Editing a nanobody against glutaredoxin

The target was glutaredoxin: MPAIDIYTQPGCPYCIRAVRLLTQKGVPFNEINAPHGTPERAESTSRSGGRTTVPQIFIDNTPIGGCDDLMALERAGRLDTLLGKD

The starting nanobody, numbered sequentially along its chain, was: EVQLVESGGGLVQPGGSLRLSCTTSTSLSSLSYLGWYRQAPGKQRELVASIIRSGITLYADSMKGRFTISRDNARNTVFLEMNNLTTEDTAVYYCNAIEPLSIDDDVAYWGQGTQVTVSS

Predicted complex (target, then binder):
Amino acid sequence: MPAIDIYTQPGCPYCIRAVRLLTQKGVPFNEINAPHGTPERAESTSRSGGRTTVPQIFIDNTPIGGCDDLMALERAGRLDTLLGKD
Amino acid sequence: EVQLVESGGGLVQPGGSLRLSCTTSTSLSSLSYLGWYRQAPGKQRELVASIIRSGITLYADSMKGRFTISRDNARNTVFLEMNNLTTEDTAVYYCNAIEPLSIDDDVAYWGQGTQVTVSS
Repeated sequence: MPAIDIYTQPGCPYCIRAVRLLTQKGVPFNEINAPHGTPERAESTSRSGGRTTVPQIFIDNTPIGGCDDLMALERAGRLDTLLGKD
Repeated sequence: EVQLVESGGGLVQPGGSLRLSCTTSTSLSSLSYLGWYRQAPGKQRELVASIIRSGITLYADSMKGRFTISRDNARNTVFLEMNNLTTEDTAVYYCNAIEPLSIDDDVAYWGQGTQVTVSS
């Protein structure tokens, strides 16, 4: 089972969309509340190589990107492989 | 609308090498996903290699170690370097890209394909 982290903040439509997709996949994931100015946002920025926005998604510590990157993987049929489902 | 133009295909002997190119009409940073697929006669289109915007590459298991995907952001070009080719690699190779447009919308683009033929 891959380790999945997603950094989010309250009221973020892209975060809600990304969390919904991960939930629909039925895999366990760790949602980390990371509002601007928190240590968690700083962690997200460091792990992603400088991306300051949310969401930021990591699969086995590999930075995937944000919501649109996750959706592109789903459209391409590659997300299930990264999530360890096939 | 994003246009994808493949080149670099051709006839090669078994054990040979080819480098395919795919030039995009937009910045590669605007595309969340870039991929190479192939389709042999009578078979379904299958993934060869892909690269996401963050730089992570994904390869089909059968291609691992022989094929390398890479990109040149300055030239809006994605490459597929193919080594140690066999007749089983004969196919039309297609470039694929996914462009995000909005929170719930993206668009997939495909090139017209470039033929690779491995024959002695």

All structures and outcomes here came from computation, and none was measured in an experiment.

1. With the starting nanobody as the template, the first round put glycine in place of Ile52 and lysine in place of Ile103. The variant came out far behind in the prediction and was dropped. Ile52, in CDR2, had rested against the target's Ile64 and Leu73, and Ile103, in CDR3, against its Pro13, Tyr14 and Arg17. The variant could not be placed reliably, so any explanation is an inference: glycine removed a hydrophobic side chain, and lysine may have brought a positive charge too near Arg17.

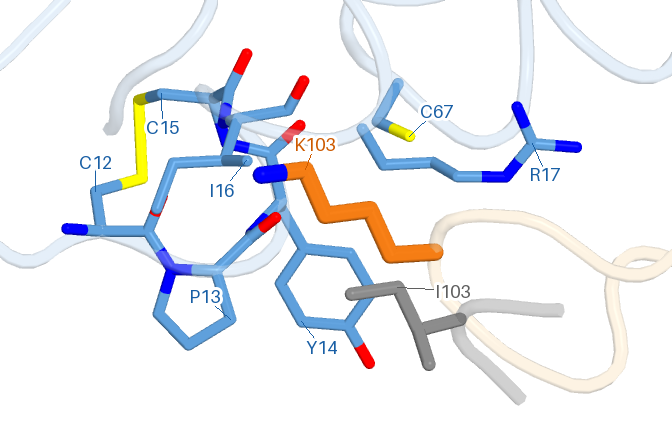
Lysine in place of Ile103, laid onto the template's pose near target Pro13, Tyr14 and Arg17, with the old side chain gray, the new one orange and target residues blue. Each close-up shows one of several predicted models, with close polar atoms joined by dashes; only those that persist from model to model count as bonds in the text.

2. This round tried tyrosine in place of Ile52 and tryptophan in place of Val107. Computed binding went down sharply, so the template stayed. No trustworthy pose emerged. Tyrosine may have been too bulky for the spot beside target Ile64 and Leu73, but the large tryptophan could also have interfered in CDR3, where valine had only grazed target Arg75.

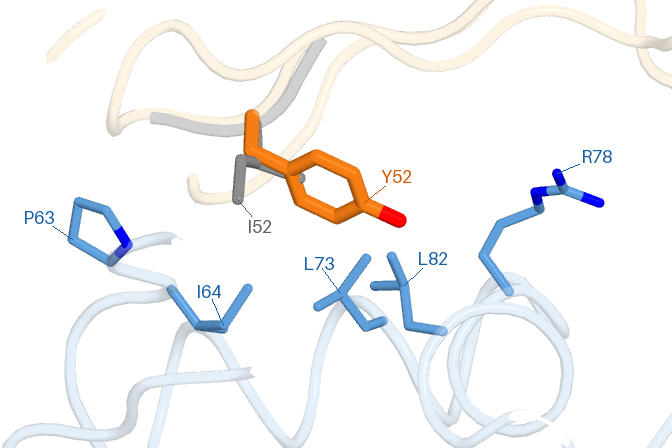
Tyrosine in place of Ile52, laid onto the template's pose near target Ile64 and Leu73.

3. Next came leucine in place of Ile52 and threonine in place of Ile56, both in CDR2. The pair was predicted to improve binding greatly, and the variant became the template. Leucine kept the hydrophobic contact with target Ile64 and Leu73. Threonine still lay against target Thr62 and added a hydrogen bond to the backbone of Pro63, which isoleucine's side chain cannot make. That bond to the target's strand plausibly helped, though neither edit was tested alone. The gain came even as binder Arg53 moved near the like-charged target Arg51.

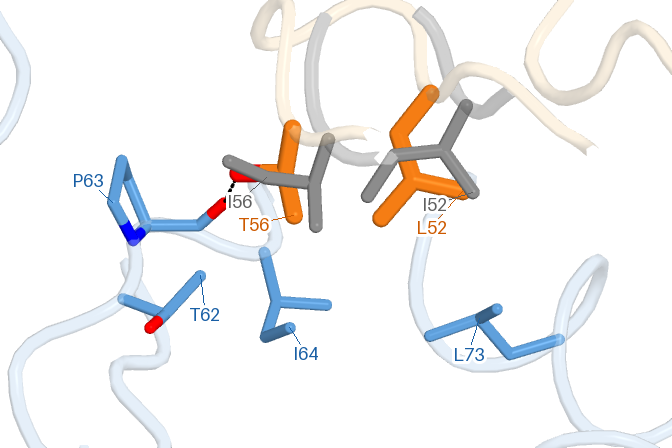
Leucine in place of Ile52 and threonine in place of Ile56, with target Thr62, Pro63, Ile64 and Leu73.

4. Phenylalanine in place of Tyr33 was paired with methionine in place of Leu52. Together they were predicted to be very harmful, and neither was kept. Tyr33, in CDR1, had covered target Leu73, Ala76 and Arg78, whereas phenylalanine here reached only Ala76. Methionine retained target Ile64 and Leu73 and also touched Asp69. The reduced coverage of the helix, methionine's greater flexibility, or both could have been responsible.

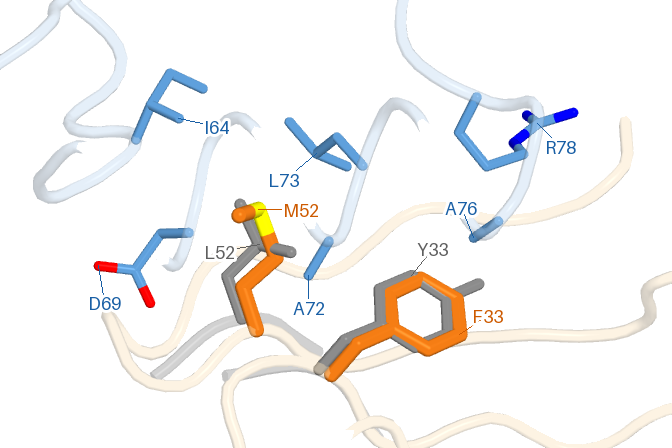
Phenylalanine in place of Tyr33 and methionine in place of Leu52, with target Ile64, Asp69, Leu73, Ala76 and Arg78.

5. The edits were valine in place of Ser54 and glutamine in place of Asp106. This variant came out ahead in the prediction and took over as the template. In CDR2, valine gave up serine's hydrogen bond to the target's Pro63 backbone but nestled against Arg51, Pro63 and Ile64. In CDR3, glutamine lost the salt bridge to target Arg75, kept the packing and backbone hydrogen bond there, and reached Met71. Binder Ser32 also gained a hydrogen bond to target Asp69. Broader packing may have outweighed the lost polar interactions.

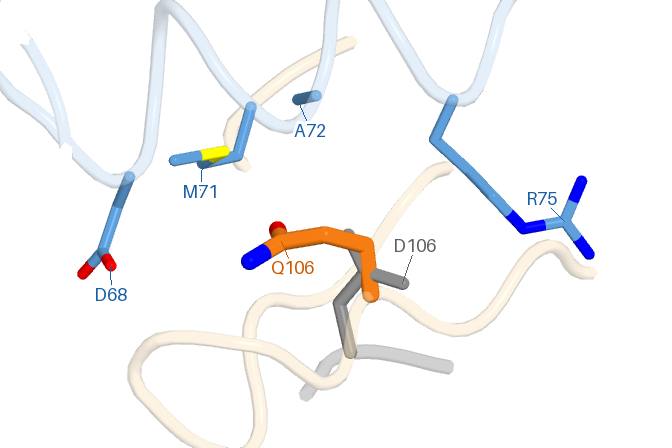
Glutamine in place of Asp106, with target Met71, Ala72 and Arg75.

6. Histidine in place of Tyr33 and leucine in place of Pro100 were predicted to impair binding severely, leaving the template as it was. Histidine held target Ala76 but lost Leu73 and Arg78. In CDR3, leucine added target Met71 to proline's contact with Asp68. Elsewhere, binder Arg53 gained a salt bridge to target Asp68, while binder Ser32 let go of Asp69. The new contacts apparently could not offset the losses, and removing proline may also have loosened the loop.

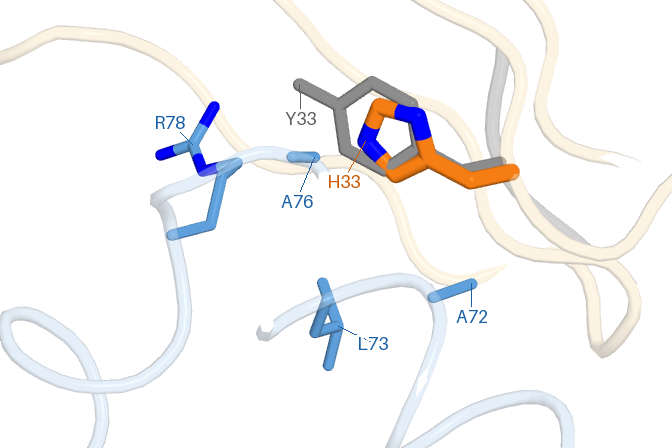
Histidine in place of Tyr33, with target Leu73, Ala76 and Arg78.

7. With tryptophan in place of Tyr33 and methionine in place of Leu52, computed binding went down, and the edits were discarded. Tryptophan preserved the contacts with target Leu73, Ala76 and Arg78, and methionine again added Asp69 to Ile64 and Leu73. However, binder Ser50 and Leu58 both lost their hold on target Arg78. A large ring seemed able to cover the helix, but perhaps at its neighbours' expense.

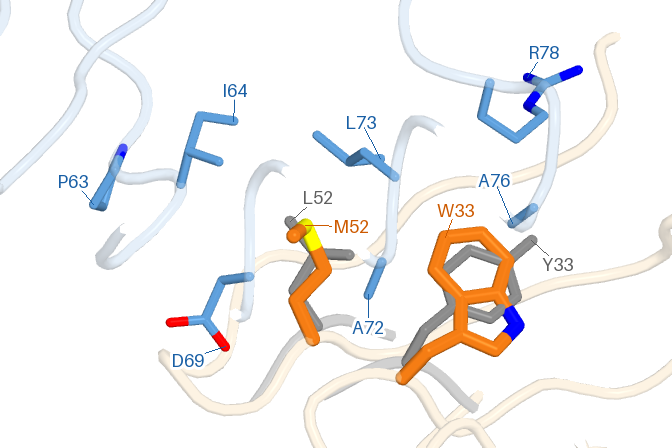
Tryptophan in place of Tyr33 and methionine in place of Leu52, with target Ile64, Asp69, Leu73, Ala76 and Arg78.

8. This round put threonine in place of Ser50 and tyrosine in place of Leu58, both in CDR2. They were predicted to be harmless but of no real benefit, so the template was unchanged. Threonine lost serine's hydrogen bond to target Arg78, and tyrosine kept Leu82 but not Arg78. Binder Ser32 also parted from target Asp69. The contacts do not explain why these losses cost so little.

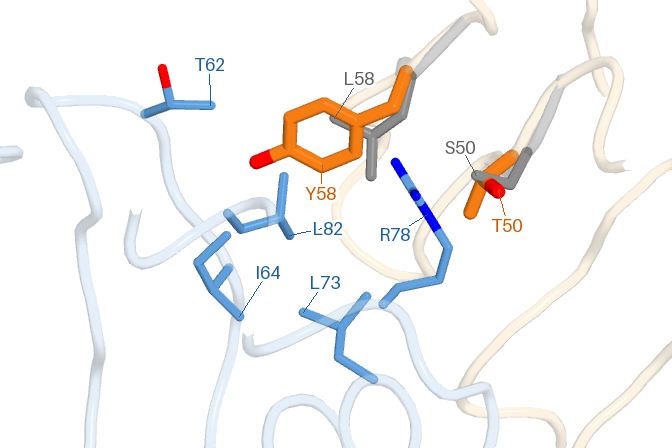
Threonine in place of Ser50 and tyrosine in place of Leu58, with target Arg78 and Leu82.

9. Glutamine in place of Ser50 came with glycine in place of Ser102. The prediction put this variant far behind, and it was set aside. Ser50 had hydrogen-bonded to target Arg78, while Ser102, in CDR3, had only brushed target Asp68. The new binding geometry was uncertain. Glutamine may have been too long for a site that accepted serine and threonine, or glycine may have made CDR3 too mobile.

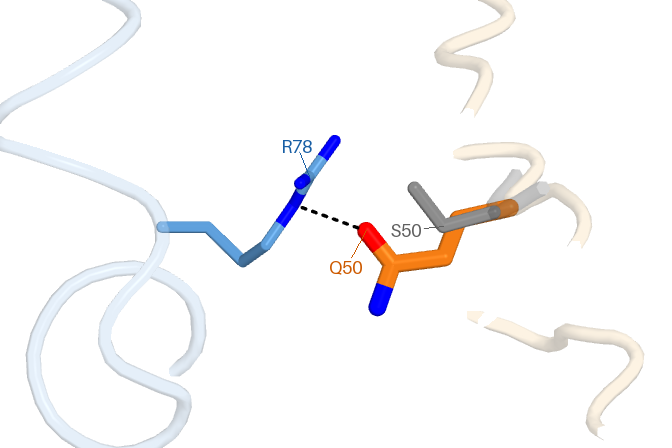
Glutamine in place of Ser50, with target Arg78.

10. Asparagine in place of Leu52 and phenylalanine in place of Leu58 followed. Computed binding fell steeply, and the template stood. The leucines had touched target Ile64 and Leu73, and Arg78 and Leu82, respectively, but the variant had no dependable pose to compare. A polar amide would probably suit the hydrophobic patch facing position 52 poorly, although phenylalanine's share could not be separated.

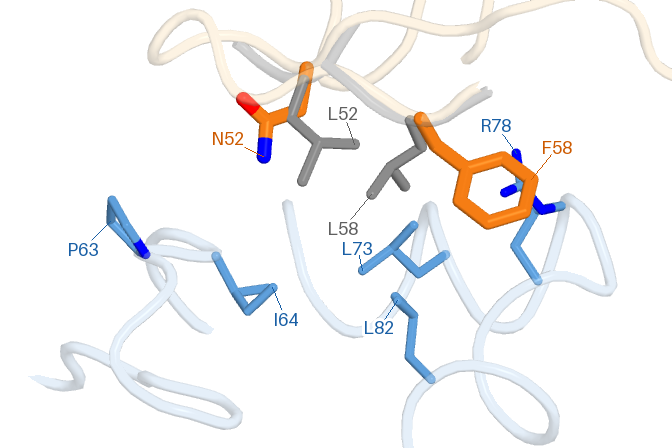
Asparagine in place of Leu52 and phenylalanine in place of Leu58, laid onto the template's pose near target Ile64, Leu73, Arg78 and Leu82.

11. Histidine in place of Tyr33 was combined with phenylalanine in place of Leu58. The combination was predicted to be very harmful and was not carried forward. Phenylalanine kept leucine's contacts with target Arg78 and Leu82, while histidine again touched only Ala76. Binder Tyr37 gained a hydrogen bond to that alanine's backbone, but Ser32 lost target Asp69 and Val54 lost target Pro63. The recurring retreat from the helix cast suspicion on histidine.

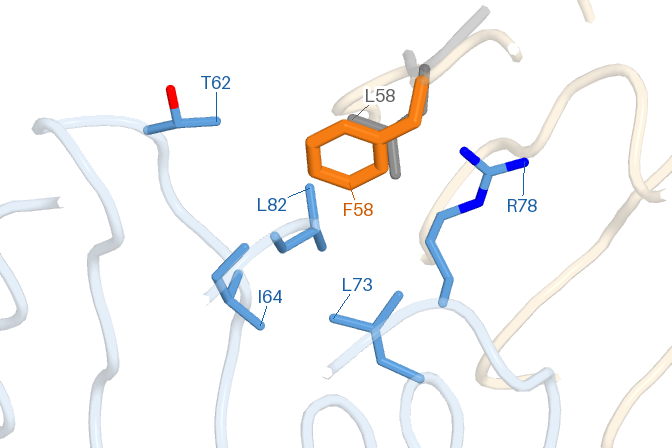
Phenylalanine in place of Leu58, with target Arg78 and Leu82.

12. The next variant carried histidine in place of Tyr33 and phenylalanine in place of Ile103. It came out far behind in the prediction and was dropped. Phenylalanine kept target Tyr14 and Arg17, adding Pro13 and a backbone hydrogen bond to Arg17. Binder Tyr59 and Gln106 gained hydrogen bonds, while Ser32 and Ser50 lost theirs. Histidine once more lost target Leu73 and Arg78. Its poor showing with three different partner edits suggested that this smaller, more polar ring could not stand in for tyrosine.

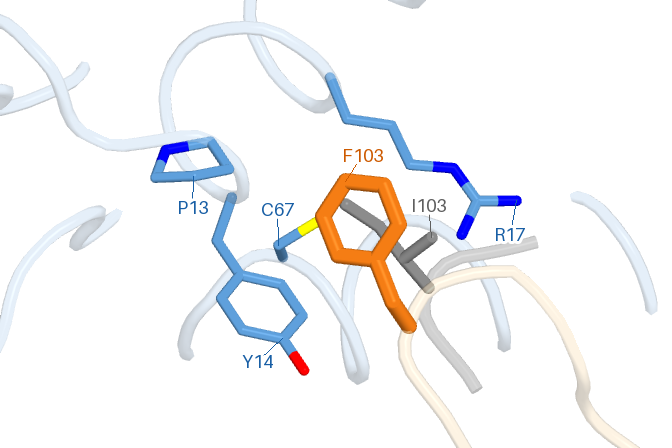
Phenylalanine in place of Ile103, with target Pro13, Tyr14 and Arg17.

13. Serine in place of Thr56 and aspartate in place of Ile98 were predicted to impair binding greatly, so neither stayed. Ile98, in CDR3, had sat against Ala72, Arg75 and Ala76 on the target's helix. No reliable complex was obtained, but burying a carboxylate against alanines would likely be costly, even near an arginine. Serine could in principle still bond to the target's Pro63 backbone, though with less bulk to offer Thr62.

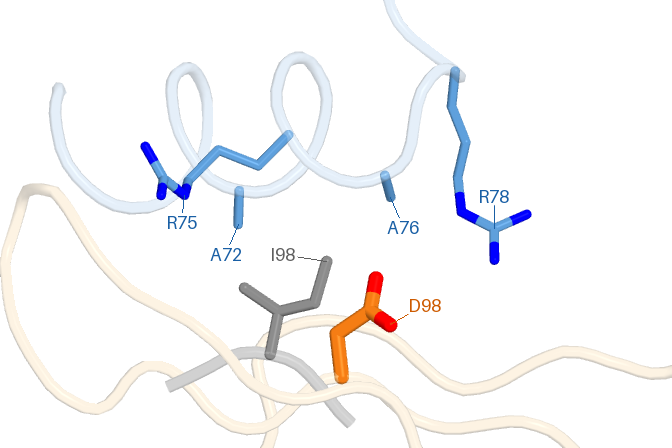
Aspartate in place of Ile98, with target Ala72, Arg75 and Ala76.

14. This round used aspartate in place of Tyr33 and tyrosine in place of Val54. Computed binding went far down, and the template was retained. The variant's position on the target was unresolved. Aspartate presumably could not replace a ring spread over target Leu73, Ala76 and Arg78, and tyrosine may have crowded valine's spot by target Arg51, Pro63 and Ile64.

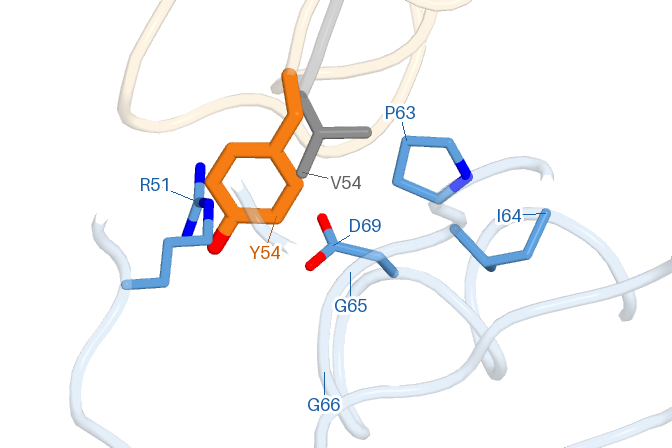
Tyrosine in place of Val54, laid onto the template's pose near target Arg51, Pro63 and Ile64.

15. Histidine in place of Ser32 and isoleucine in place of Leu58 were predicted to be helpful, and both entered the template. In CDR1, histidine kept serine's hydrogen bond and packing with target Asp69 and extended to Asp68. Isoleucine held target Leu82 but not Arg78, which also lost its hydrogen bond from binder Ser50. A larger hydrogen-bond donor plausibly suited the acidic pair, although isoleucine may have contributed too.

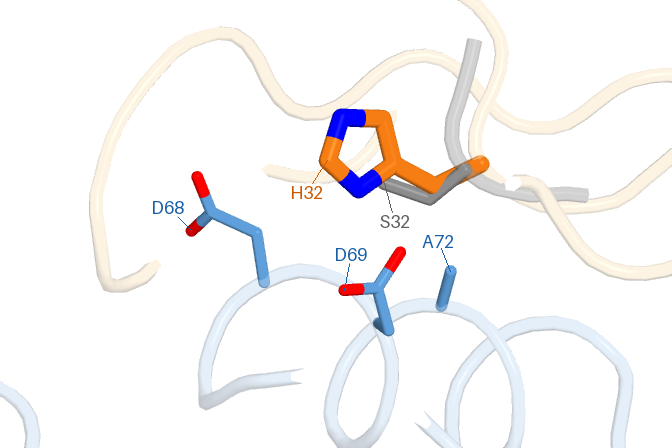
Histidine in place of Ser32, with target Asp68, Asp69 and Ala72.

16. Phenylalanine in place of Tyr33 was tried with valine in place of Ile98. The variant came out behind in the prediction and was not kept. Phenylalanine still met target Leu73, Ala76 and Arg78, and valine still met Ala72, Arg75 and Ala76, so the contacts do not account for the drop. Trimming a hydroxyl and a carbon may simply have made the fit less snug.

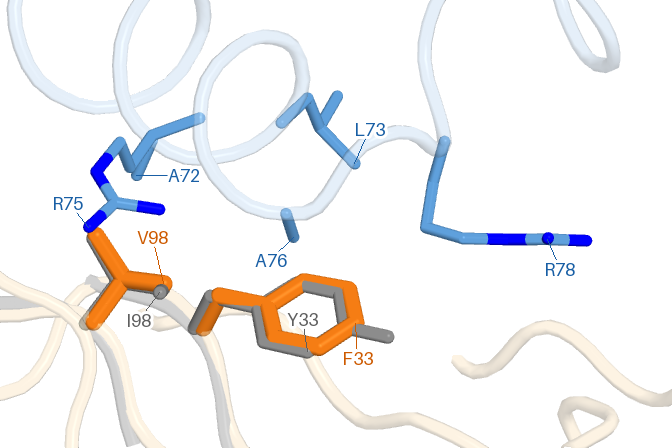
Phenylalanine in place of Tyr33 and valine in place of Ile98, with target Ala72, Leu73, Arg75, Ala76 and Arg78.

17. With asparagine in place of Arg53 and alanine in place of Ile103, computed binding dropped steeply, and the template stayed. In CDR2, asparagine removed the like-charge pairing with target Arg51 but also the salt bridge to Asp69, and it scarcely reached either residue. Alanine still touched target Tyr14 and Arg17, with less surface to offer. Losing the salt bridge, thinning that packing, or both probably outweighed any relief from repulsion.

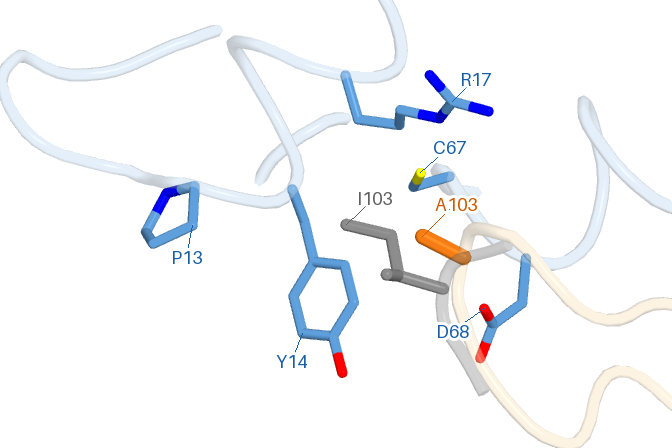
Alanine in place of Ile103, with target Pro13, Tyr14 and Arg17.

The best design was the template from round 15, which came out far ahead of the start in the prediction. It carried His32, Leu52, Val54, Thr56, Ile58 and Gln106: EVQLVESGGGLVQPGGSLRLSCTTSTSLSSLHYLGWYRQAPGKQRELVASILRVGTTIYADSMKGRFTISRDNARNTVFLEMNNLTTEDTAVYYCNAIEPLSIDDQVAYWGQGTQVTVSS

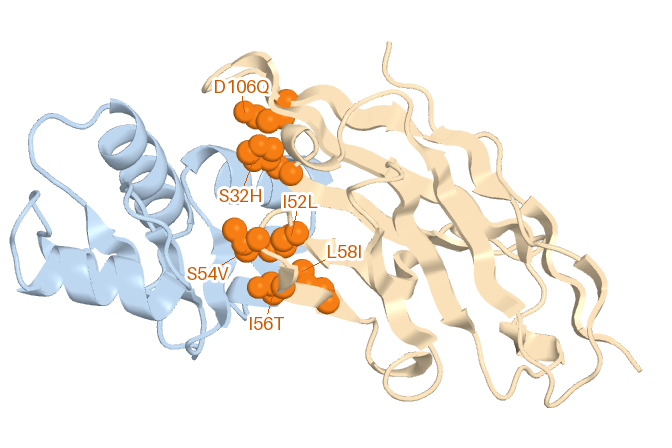
The whole final complex, with the target pale blue, the binder pale orange and the side chains that differ from the start as orange spheres.

Because edits always came in pairs, the preferences of single positions remain inferences. The predictions favored a hydrophobic centre on the binder: Tyr33 and Ile98 over the target helix around Ala76, and Leu52 against target Ile64 and Leu73. Along the target's strand, they favored a compact nonpolar Val54 and a Thr56 able to hydrogen-bond to the backbone. The target's acidic Asp68 and Asp69 were best met by the binder's hydrogen-bonding His32, with positively charged Arg53 pairing with Asp69. In CDR3, the favored design kept hydrophobic Ile103 on target Tyr14 and Arg17 and acidic Asp104 paired with Arg17, while neutral Gln106 sufficed at target Met71 and Arg75. Binder position 58 seemed more forgiving, with leucine, isoleucine and tyrosine all reaching target Leu82.

The predictions went against every variant that replaced binder Tyr33 or Ile103, that put glycine, asparagine, methionine or tyrosine at position 52, or that shortened or charged position 98. Extra contacts elsewhere did not rescue designs that had lost coverage of the central helix.